Target, 2-oxoacid:acceptor oxidoreductase subunit alpha from Bacteroidota (possibly one domain of it): MYGDKDDAELLIVGFGSTFGHLYSAMEELRAKGRKAAIAQFKYINPLPANTSEVLKRYPKVVVAEQNMGQLATYLRSKVDGFVPEQFNQVKGQPFVVSELVEAFGRMFTD

Starting antibody Fv: VH: QVQLQQSDAELVKPGASVKISCKASGYTFTNAQIHWVKQKPEQGLEWIGYIDLKDGNTKYNEKFKGKATLTADKSSSTAYMQLNSLTSEDSAVYFCKMRRPSYWGQGTTLTVSS VL: DIVMTQSQKFMSTSLGNRVSVTCKASQNVYSFFAWFQQKPGQSPKTLIYSIDRRASGVPDRFTGSGSGTDFTLTINNVQSEDLAEYFCQQNYDFPLTFGGGTKLEIK

Structure prediction before any mutation:
């Protein structure tokens, strides 16, 4: 867990090698005065014991992945009542930080 | 409901200081940045800065560094803006605004009269 | 500083008409863009945030659109209570900056 862990408006959830770009997007949002946190999974089977608590703590959660939503679907199957925002990118390229900032920025209330 | 109540209008002499208050009430203080905005008659809006009521962190517009000082009392959910070395250019309506949710105070009119 | 430009300072329209207020940013502000309404003698009120999302209690005849540097507030079916000044704002980078305002007159 990184960022504004106690008072984030947006939790960014990722898995594996996407961390660098997601972290950079979170830090840009925080530098502009937004409250954001990131939870990056290293392992998802089994999920960490506190996964449900963390995912339900924040008013808005986005699952960002470089596929059609496999992580989001998996988490919904394991965490009751969890329906996140999704940012799915199937380009065969790494995330572009500016695209993450634009997409995540729309998930904040003013 | 969230409400921002600002202190009453002020009439002051040049060179004096003034402290304007902004009391937040309601159920939405999980992320309480209080922003301050200046509006002169028939002119646009200028952002002065913000203070986070939770941790006291501030950010200032460089134009207002040295002119404005932002403070807060977390226990009363009140933000304050002190304006120093007042001149006629400081005569304006000053608003506080909560960022999340977005609510505006009623405004405090400051008149600096020689 | 990011300059926000509202090229029309005044606009006049009739009840029931559609009007559009435009705003241009001097650089990309992504989705960090809002519209405010200020009626005579009142404090500003947030109408639109994140380009196109209406604030609570704002009628659906107010819509926001645009991207990056070019933004539009559209008011459909203009009502008499829409007599106000409309300001754009970027909240992407510090200092936060506002457009110069557009005053809407209703005949």
């Amino acid at each position: 867990m990184y960022g504004d862990k106690d008072d984030a408006e947006l939790l960014i959830v990722g898995f594996g090698s996407t961390f660098g770009h997601l972290y950079s997007a979170m830090e840009e949002l925080r530098a502009k005065g937004r409250k954001a946190a990131i939870a990056q999974f290293k392992y998802i089977n089994p999920l960490p014991a506190n996964t449900s608590e963390v995912l339900k703590r924040y008013p808005k959660v986005v699952v960002a992945e470089q596929n059609m939503g496999q992580l989001a679907t998996y988490l919904r199957s394991k965490v009751d009542g969890f329906v996140p925002e999704q940012f799915n990118q199937v380009k065969g390229q790494p995330f572009v930080v500016s695209e993450l900032v634009e997409a995540f920025g729309r998930m904040f209330t003013d | 409901q969230v409400q921002l109540q600002q202190s009453d209008a002020e009439l002051v002499k040049p060179g004096a200081s003034v402290k304007i208050s902004c009391k937040a009430s309601g159920y939405t203080f999980t992320n309480a940045q209080i922003h301050w905005v200046k509006q002169k008659p028939e002119q646009g809006l200028e952002w002065i800065g913000y203070i986070d009521l939770k941790d006291g962190n501030t950010k200032y517009n460089e134009k207002f560094k040295g002119k404005a000082t932002l403070t807060a009392d977390k226990s009363s959910s009140t933000a304050y803006m002190q304006l120093n070395s007042l001149t006629s250019e400081d005569s304006a309506v000053y608003f506080c605004k909560m960022r999340r949710p977005s609510y505006w105070g009623q405004g405090t009119t400051l008149t600096v009269s020689s | 500083d990011i300059v926000m430009t509202q090229s029309q300072k005044f606009m006049s329209t009739s009840l029931g008409n559609r009007v559009s207020v435009t705003c241009k940013a001097s650089q990309n502000v992504y989705s960090f863009f809002a519209w405010f309404q200020q009626k005579p003698g009142q404090s500003p009120k947030t109408l639109i945030y994140s380009i196109d999302r209406r604030a609570s209690g704002v009628p659906d005849r107010f819509t926001g659109s645009g991207s990056g540097t070019d933004f539009t507030l559209t008011i459909n079916n203009v009502q008499s209570e829409d007599l106000a000044e409309y300001f754009c704002q970027q909240n992407y980078d510090f200092p936060l900056t506002f457009g110069g305002g557009t005053k809407l007159e209703i005949k």

The site includes a helical stretch from target E28 to K32, followed by G33, R34 and the strand residue K35. A second helix presents S98, V101, E102, G105 and R106, while loops contribute D7, E9, P59 and the terminal F108, T109 and D110.

Binder residues are marked VH or VL, unmarked residues belong to the target, and numbering is sequential along each chain. All structures and binding effects here come from computation, and none has been measured. Each round mutates the baseline, the best design so far.

Round 1. Is the VL S31E + VL F94W variant expected to keep, gain or lose binding?

Prediction: Likely to lose a great deal. In the baseline, VL S31 in CDR-L1 hydrogen-bonds to the backbone of E102 and R106, and VL F94 in CDR-L3 rests against K32. The variant has no reliable pose, so its contacts are unknown. Glutamate may be too long and too acidic beside E102, though the tryptophan could also be responsible.

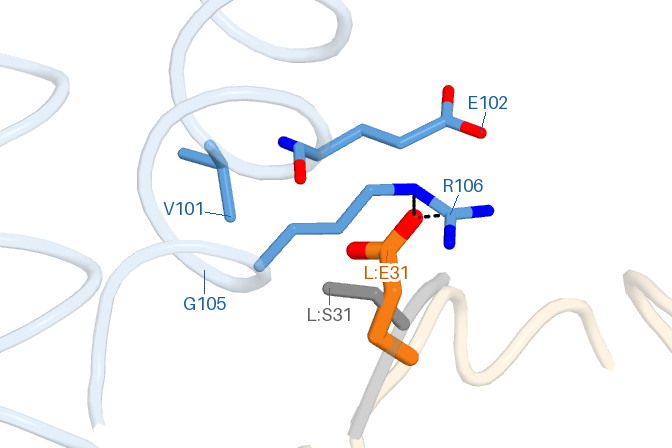
VL S31E beside target V101, E102, G105 and R106, with the old side chain gray, the new one orange and target residues blue. These views use one predicted model apiece and draw its polar contacts as dashes; the text follows the consensus of the predictions, so the two can differ.

Round 2. How would binding shift if the binder took on VL S31G + VL F94T?

Prediction: It would likely weaken. Glycine removes the hydroxyl facing the helix and loosens the loop, while threonine offers K32 less surface than a ring. The model cannot place this variant with confidence, and either mutation could account for the loss.

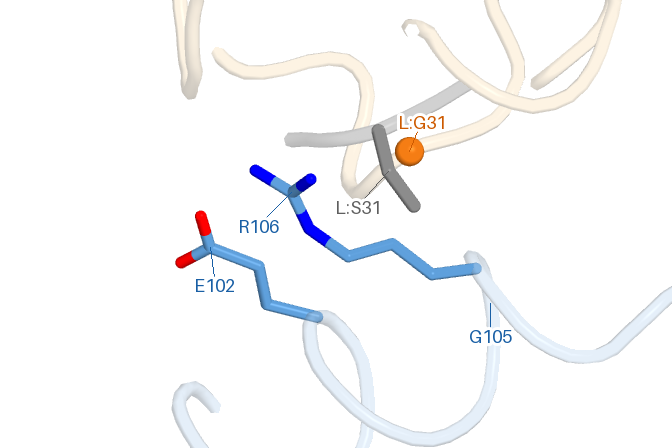
VL S31G with target E102, G105 and R106.

Round 3. Is binding lower or higher after VL N91F + VL D93L?

Prediction: Much lower. VL N91 hydrogen-bonds to R34 and D110, and VL D93 forms a salt bridge with K32. Hydrophobic side chains can supply neither kind of interaction, which may explain why no dependable pose emerges.

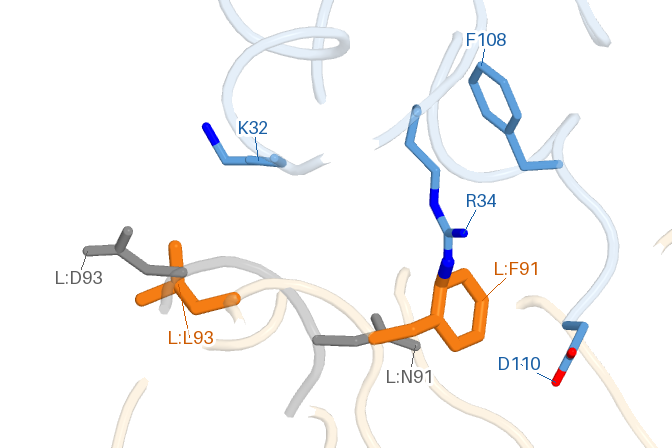
VL N91F + VL D93L among target K32, R34, F108 and D110.

Round 4. Should we expect VH P101K + VH S102G + VL S31A to keep, gain or lose binding?

Prediction: Likely to gain a great deal, and this becomes the baseline. VH P101 in CDR-H3 has no lasting contact, whereas VH K101 makes a backbone-to-backbone hydrogen bond with T109. Replacing proline frees a backbone NH and allows new loop shapes, which plausibly helps. VH G102 gives up a faint contact with D110. VL A31 lacks the serine hydroxyl but still lies against R106 and bonds to E102 through its own backbone. This round alone cannot divide the credit.

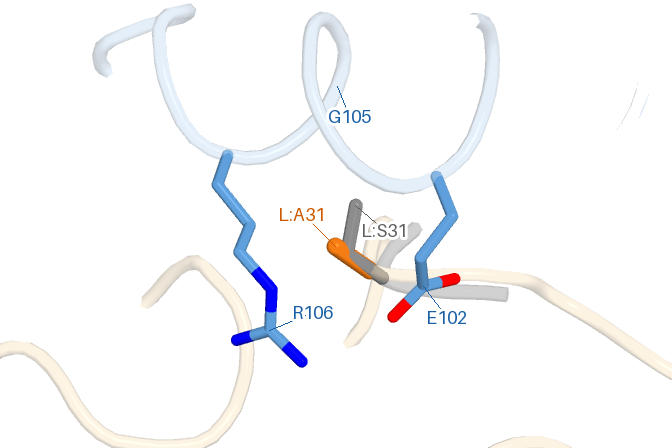
VL S31A next to target E102, G105 and R106.

Round 5. What would happen to binding with VL R53K + VL A55H?

Prediction: It would probably strengthen, and both mutations carry forward. VL R53 in CDR-L2 bonds to the R106 backbone but sits near the similarly charged K60. The shorter lysine only grazes R106 and is no longer near K60, so reduced repulsion is one possible reason. Neither alanine nor histidine at VL 55 holds a contact with the target.

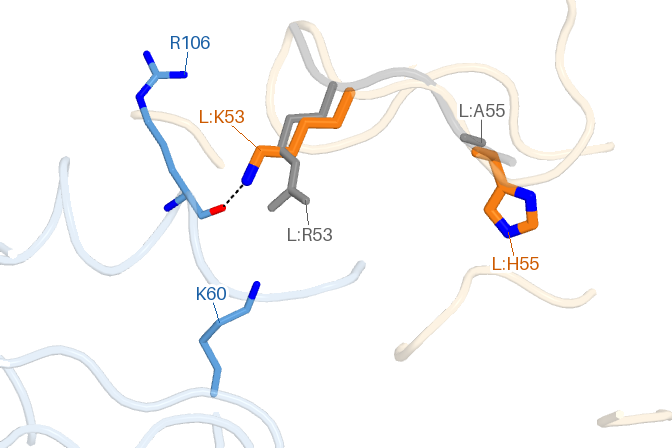
VL R53K + VL A55H with target K60 and R106.

Round 6. Does VH R100F + VL F32E leave binding lower or higher?

Prediction: Far lower, with no trustworthy pose. VH R100 forms a salt bridge with E9 and lies against P59 and T109. VL F32 nestles among L29, R34 and G105. The pair removes a charge match and puts a carboxylate on a partly nonpolar patch, and either could be costly.

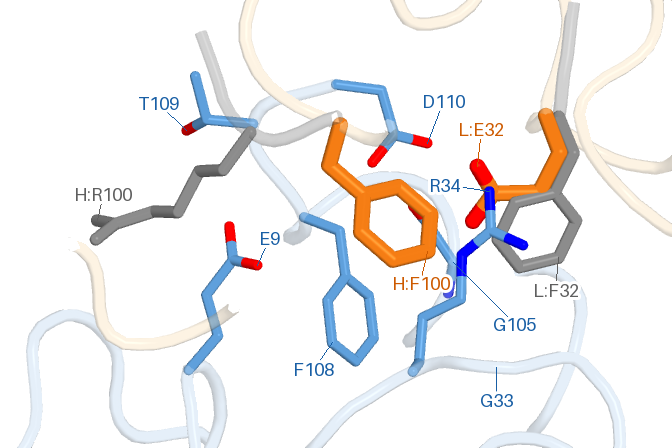
VH R100F + VL F32E laid onto the earlier pose, near target E9, R34, G105 and D110.

Round 7. Is VH D52N + VL S50F expected to keep, gain or lose binding?

Prediction: Likely to lose heavily. VH D52 in CDR-H2 has a salt bridge with K35, which the neutral asparagine hardly reaches. VL S50 only brushes G105, R106 and F108, while phenylalanine presses on the first two and bonds to R106 through its backbone. Meanwhile VH R99 loses its salt bridge with E9. The ring may gain local contact by displacing the interface.

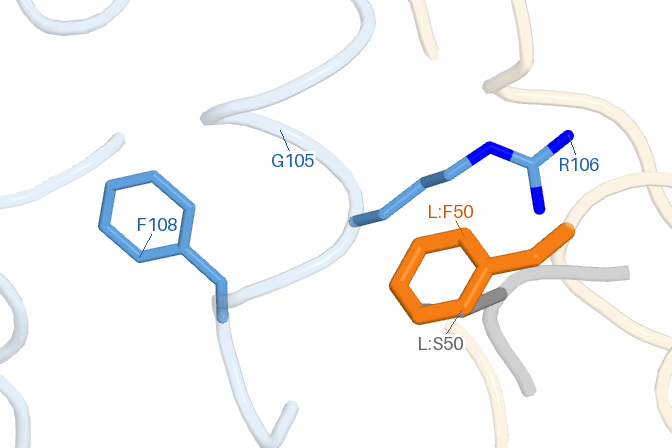
VL S50F against target G105, R106 and F108.

Round 8. How would binding respond to VH Y50L + VL A31Q + VL N91F?

Prediction: It would likely weaken sharply, and the pose is uncertain. VH Y50 only skims G33, so it has little direct contact to lose. Glutamine may crowd the spot where VL A31 meets R106, and phenylalanine again removes the VL N91 amide from between R34 and D110. Both suspicions fit earlier rounds, though neither is isolated.

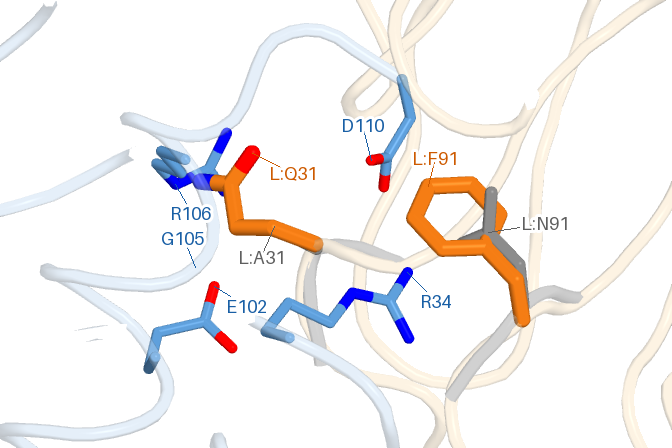
VL A31Q + VL N91F laid onto the earlier pose, with target R34, E102, R106 and D110.

Round 9. Is binding lower or higher with VL Y49R + VL N91W?

Prediction: Lower. The framework residue VL Y49 lies against T109 and D110, and arginine holds neither contact. VL W91 keeps the backbone bond to R34 and spreads over R34, F108, T109 and D110, but loses the side-chain hydrogen bonds. VH Q33 also lets go of G33, and VH D52 of K35. Extra packing apparently fails to repay these losses.

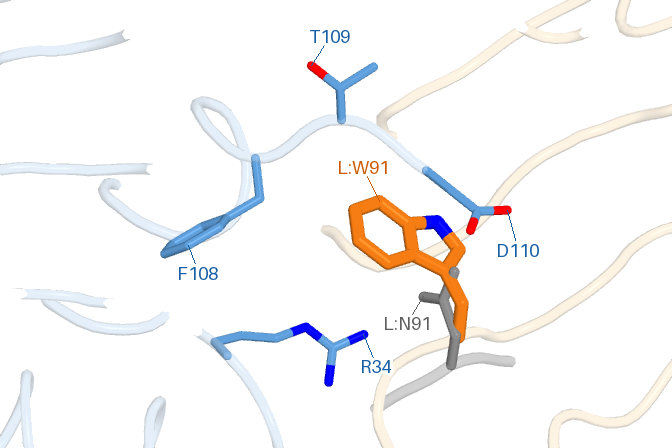
VL N91W among target R34, F108, T109 and D110.

Round 10. Would the VH N31S + VL L96N variant keep, gain or lose binding?

Prediction: Likely to gain, making it the new baseline. VH 31 in CDR-H1 goes from no stable contact to a light touch on K35, and VL 96 has no stable contact before or after. The salt bridge from VH D52 to K35 even disappears. The contacts do not explain this gain.

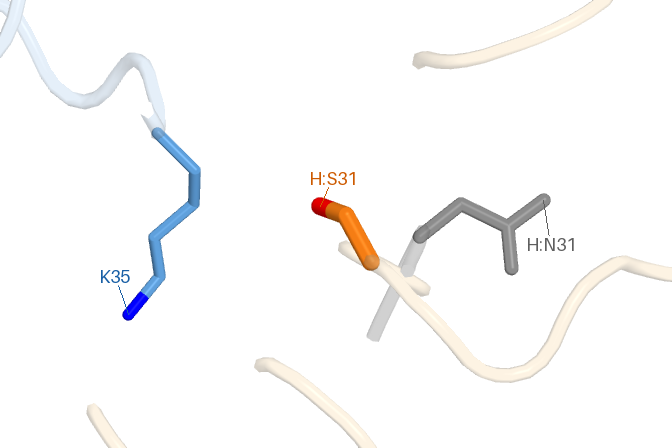
VH N31S near target K35.

Round 11. How would binding shift if the binder took on VH G102S + VL A31S?

Prediction: It would probably not shift, so the baseline stays. VL S31 regains its bonds to the backbone of E102 and R106, and VH S102 brushes T109 and D110. Undoing these two round 4 mutations costs essentially nothing, which suggests that VH P101K supplies most of that earlier gain.

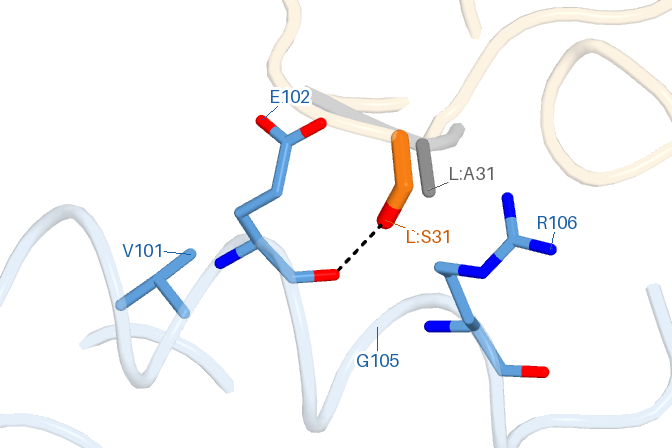
VL A31S beside target V101, E102, G105 and R106.

Round 12. Is binding lower or higher after VH T30I + VL Y92I?

Prediction: Lower. VH T30 scarcely touches D7, while isoleucine settles against E9 and P59. VL I92 still leans on K32 but cannot reproduce the tyrosine's hydrogen bond to E28, and VL Y30 slips off S98 and V101. The losses on the two helices may outweigh the new packing.

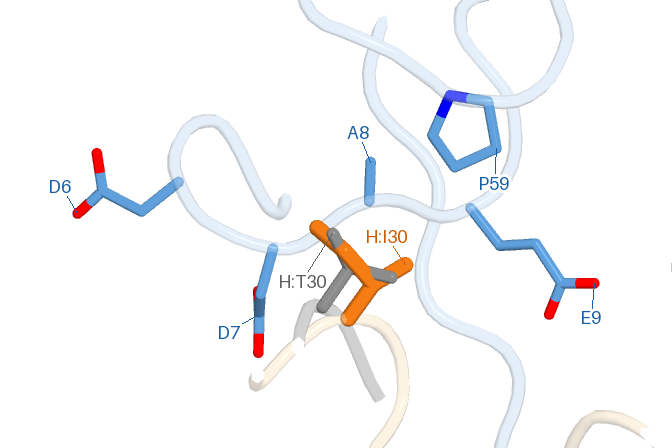
VH T30I with target D7, E9 and P59.

Round 13. Is VH S31D + VL I51D + VL K53W expected to keep, gain or lose binding?

Prediction: Likely to lose a lot. VH D31 trades a light touch on K35 for an unfavorable position near the acidic E9. VL 51 goes from marginal contact to a salt bridge with R106, but VL W53 lacks the bond that lysine makes to the R106 backbone in this baseline. Repulsion and the lost bond may both contribute, as may removing an isoleucine that supports its loop.

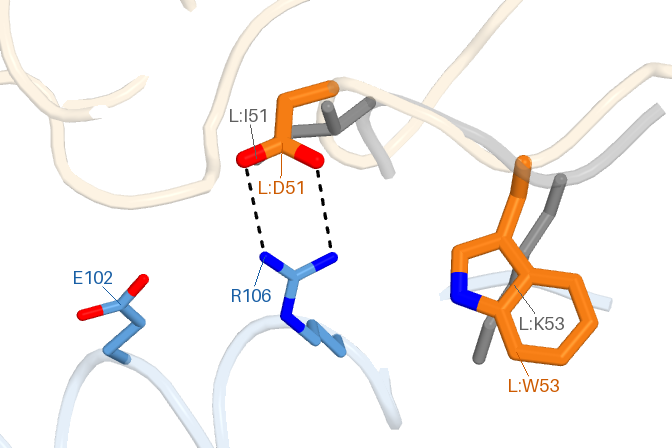
VL I51D + VL K53W near target E102 and R106.

Round 14. What would VH D52R + VL S50H do to binding?

Prediction: It would likely weaken. VH 52 goes from grazing K35 to bridging with D7, but brings a positive charge near K35. VL H50 keeps the serine's backbone bond to R106 and adds contacts with R106, F108 and D110. Yet three links vanish: VH Q33 to G33, VH D55 to K35 and VH R99 to D110. The new contacts seem to come at the expense of established ones.

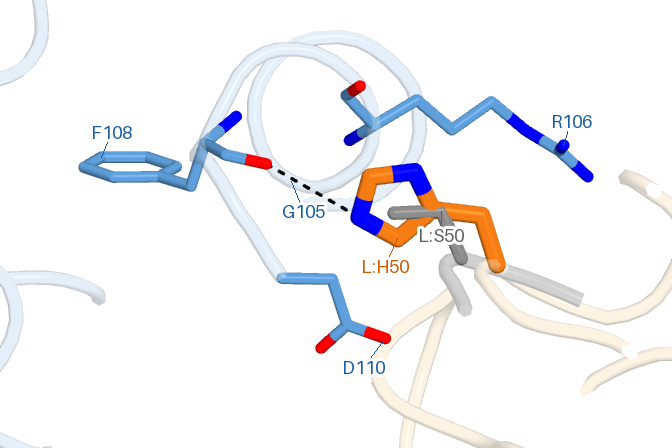
VL S50H among target G105, R106, F108 and D110.

Round 15. Is binding lower or higher after VH Y50T + VH R99H + VL S50Q?

Prediction: Much lower. VH R99 forms salt bridges with both E9 and D110, while the shorter, mostly neutral histidine merely grazes R34. VH T50 loses a faint contact with G33. VL Q50 swaps the serine's bond to R106 for bonds to the backbone of G105 and F108, and the VH Q33 and VH D55 links break again. Losing the arginine is a plausible cause, though every enlargement of VL 50 also accompanies a loss.

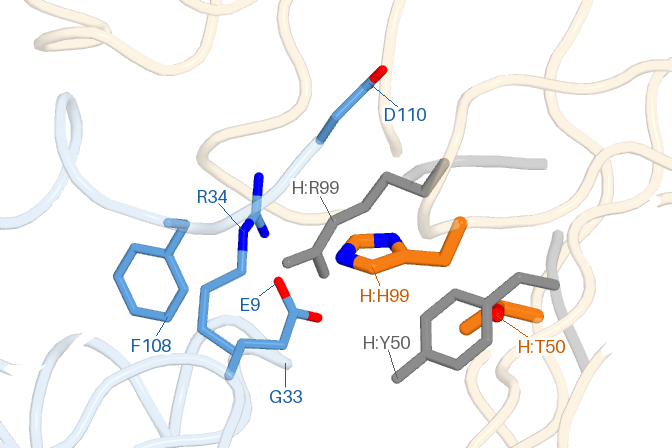
VH R99H + VH Y50T with target E9, G33, R34 and D110.

The best design comes from round 10 and carries VH N31S + VH P101K + VH S102G + VL S31A + VL R53K + VL A55H + VL L96N. Its modelled interface is confident, and its predicted binding is far better than at the start.

Final sequence: VH: QVQLQQSDAELVKPGASVKISCKASGYTFTSAQIHWVKQKPEQGLEWIGYIDLKDGNTKYNEKFKGKATLTADKSSSTAYMQLNSLTSEDSAVYFCKMRRKGYWGQGTTLTVSS VL: DIVMTQSQKFMSTSLGNRVSVTCKASQNVYAFFAWFQQKPGQSPKTLIYSIDKRHSGVPDRFTGSGSGTDFTLTINNVQSEDLAEYFCQQNYDFPNTFGGGTKLEIK

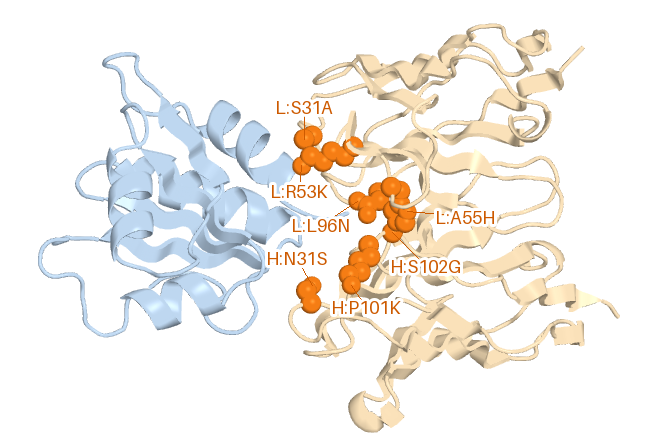
The whole final complex, with the target pale blue, the binder pale orange and side chains that differ from the start as orange spheres.

For this target, the predictions favor matched charges: arginines at VH 99 and VH 100 for E9, with the former also reaching D110, and aspartates at VH 55, VL 52 and VL 93 for K35, R106 and K32. They favor a backbone at VH 101 that can pair with T109, as it does with lysine, and amides at VH 33 and VL 91 to bond with G33, R34 and D110. Aromatic rings at VL 30, 32, 49, 92 and 94 provide much of the packing, with VL Y92 also bonding to E28.

Against the helix carrying R106, the predictions favor small residues: alanine or serine at VL 31 and serine at VL 50. Because mutations are tested in groups, the warnings are inferences. Avoid bulk at those two positions, an aromatic at VL 91, an acid near E9, and any new contact that displaces the existing salt bridges and hydrogen bonds.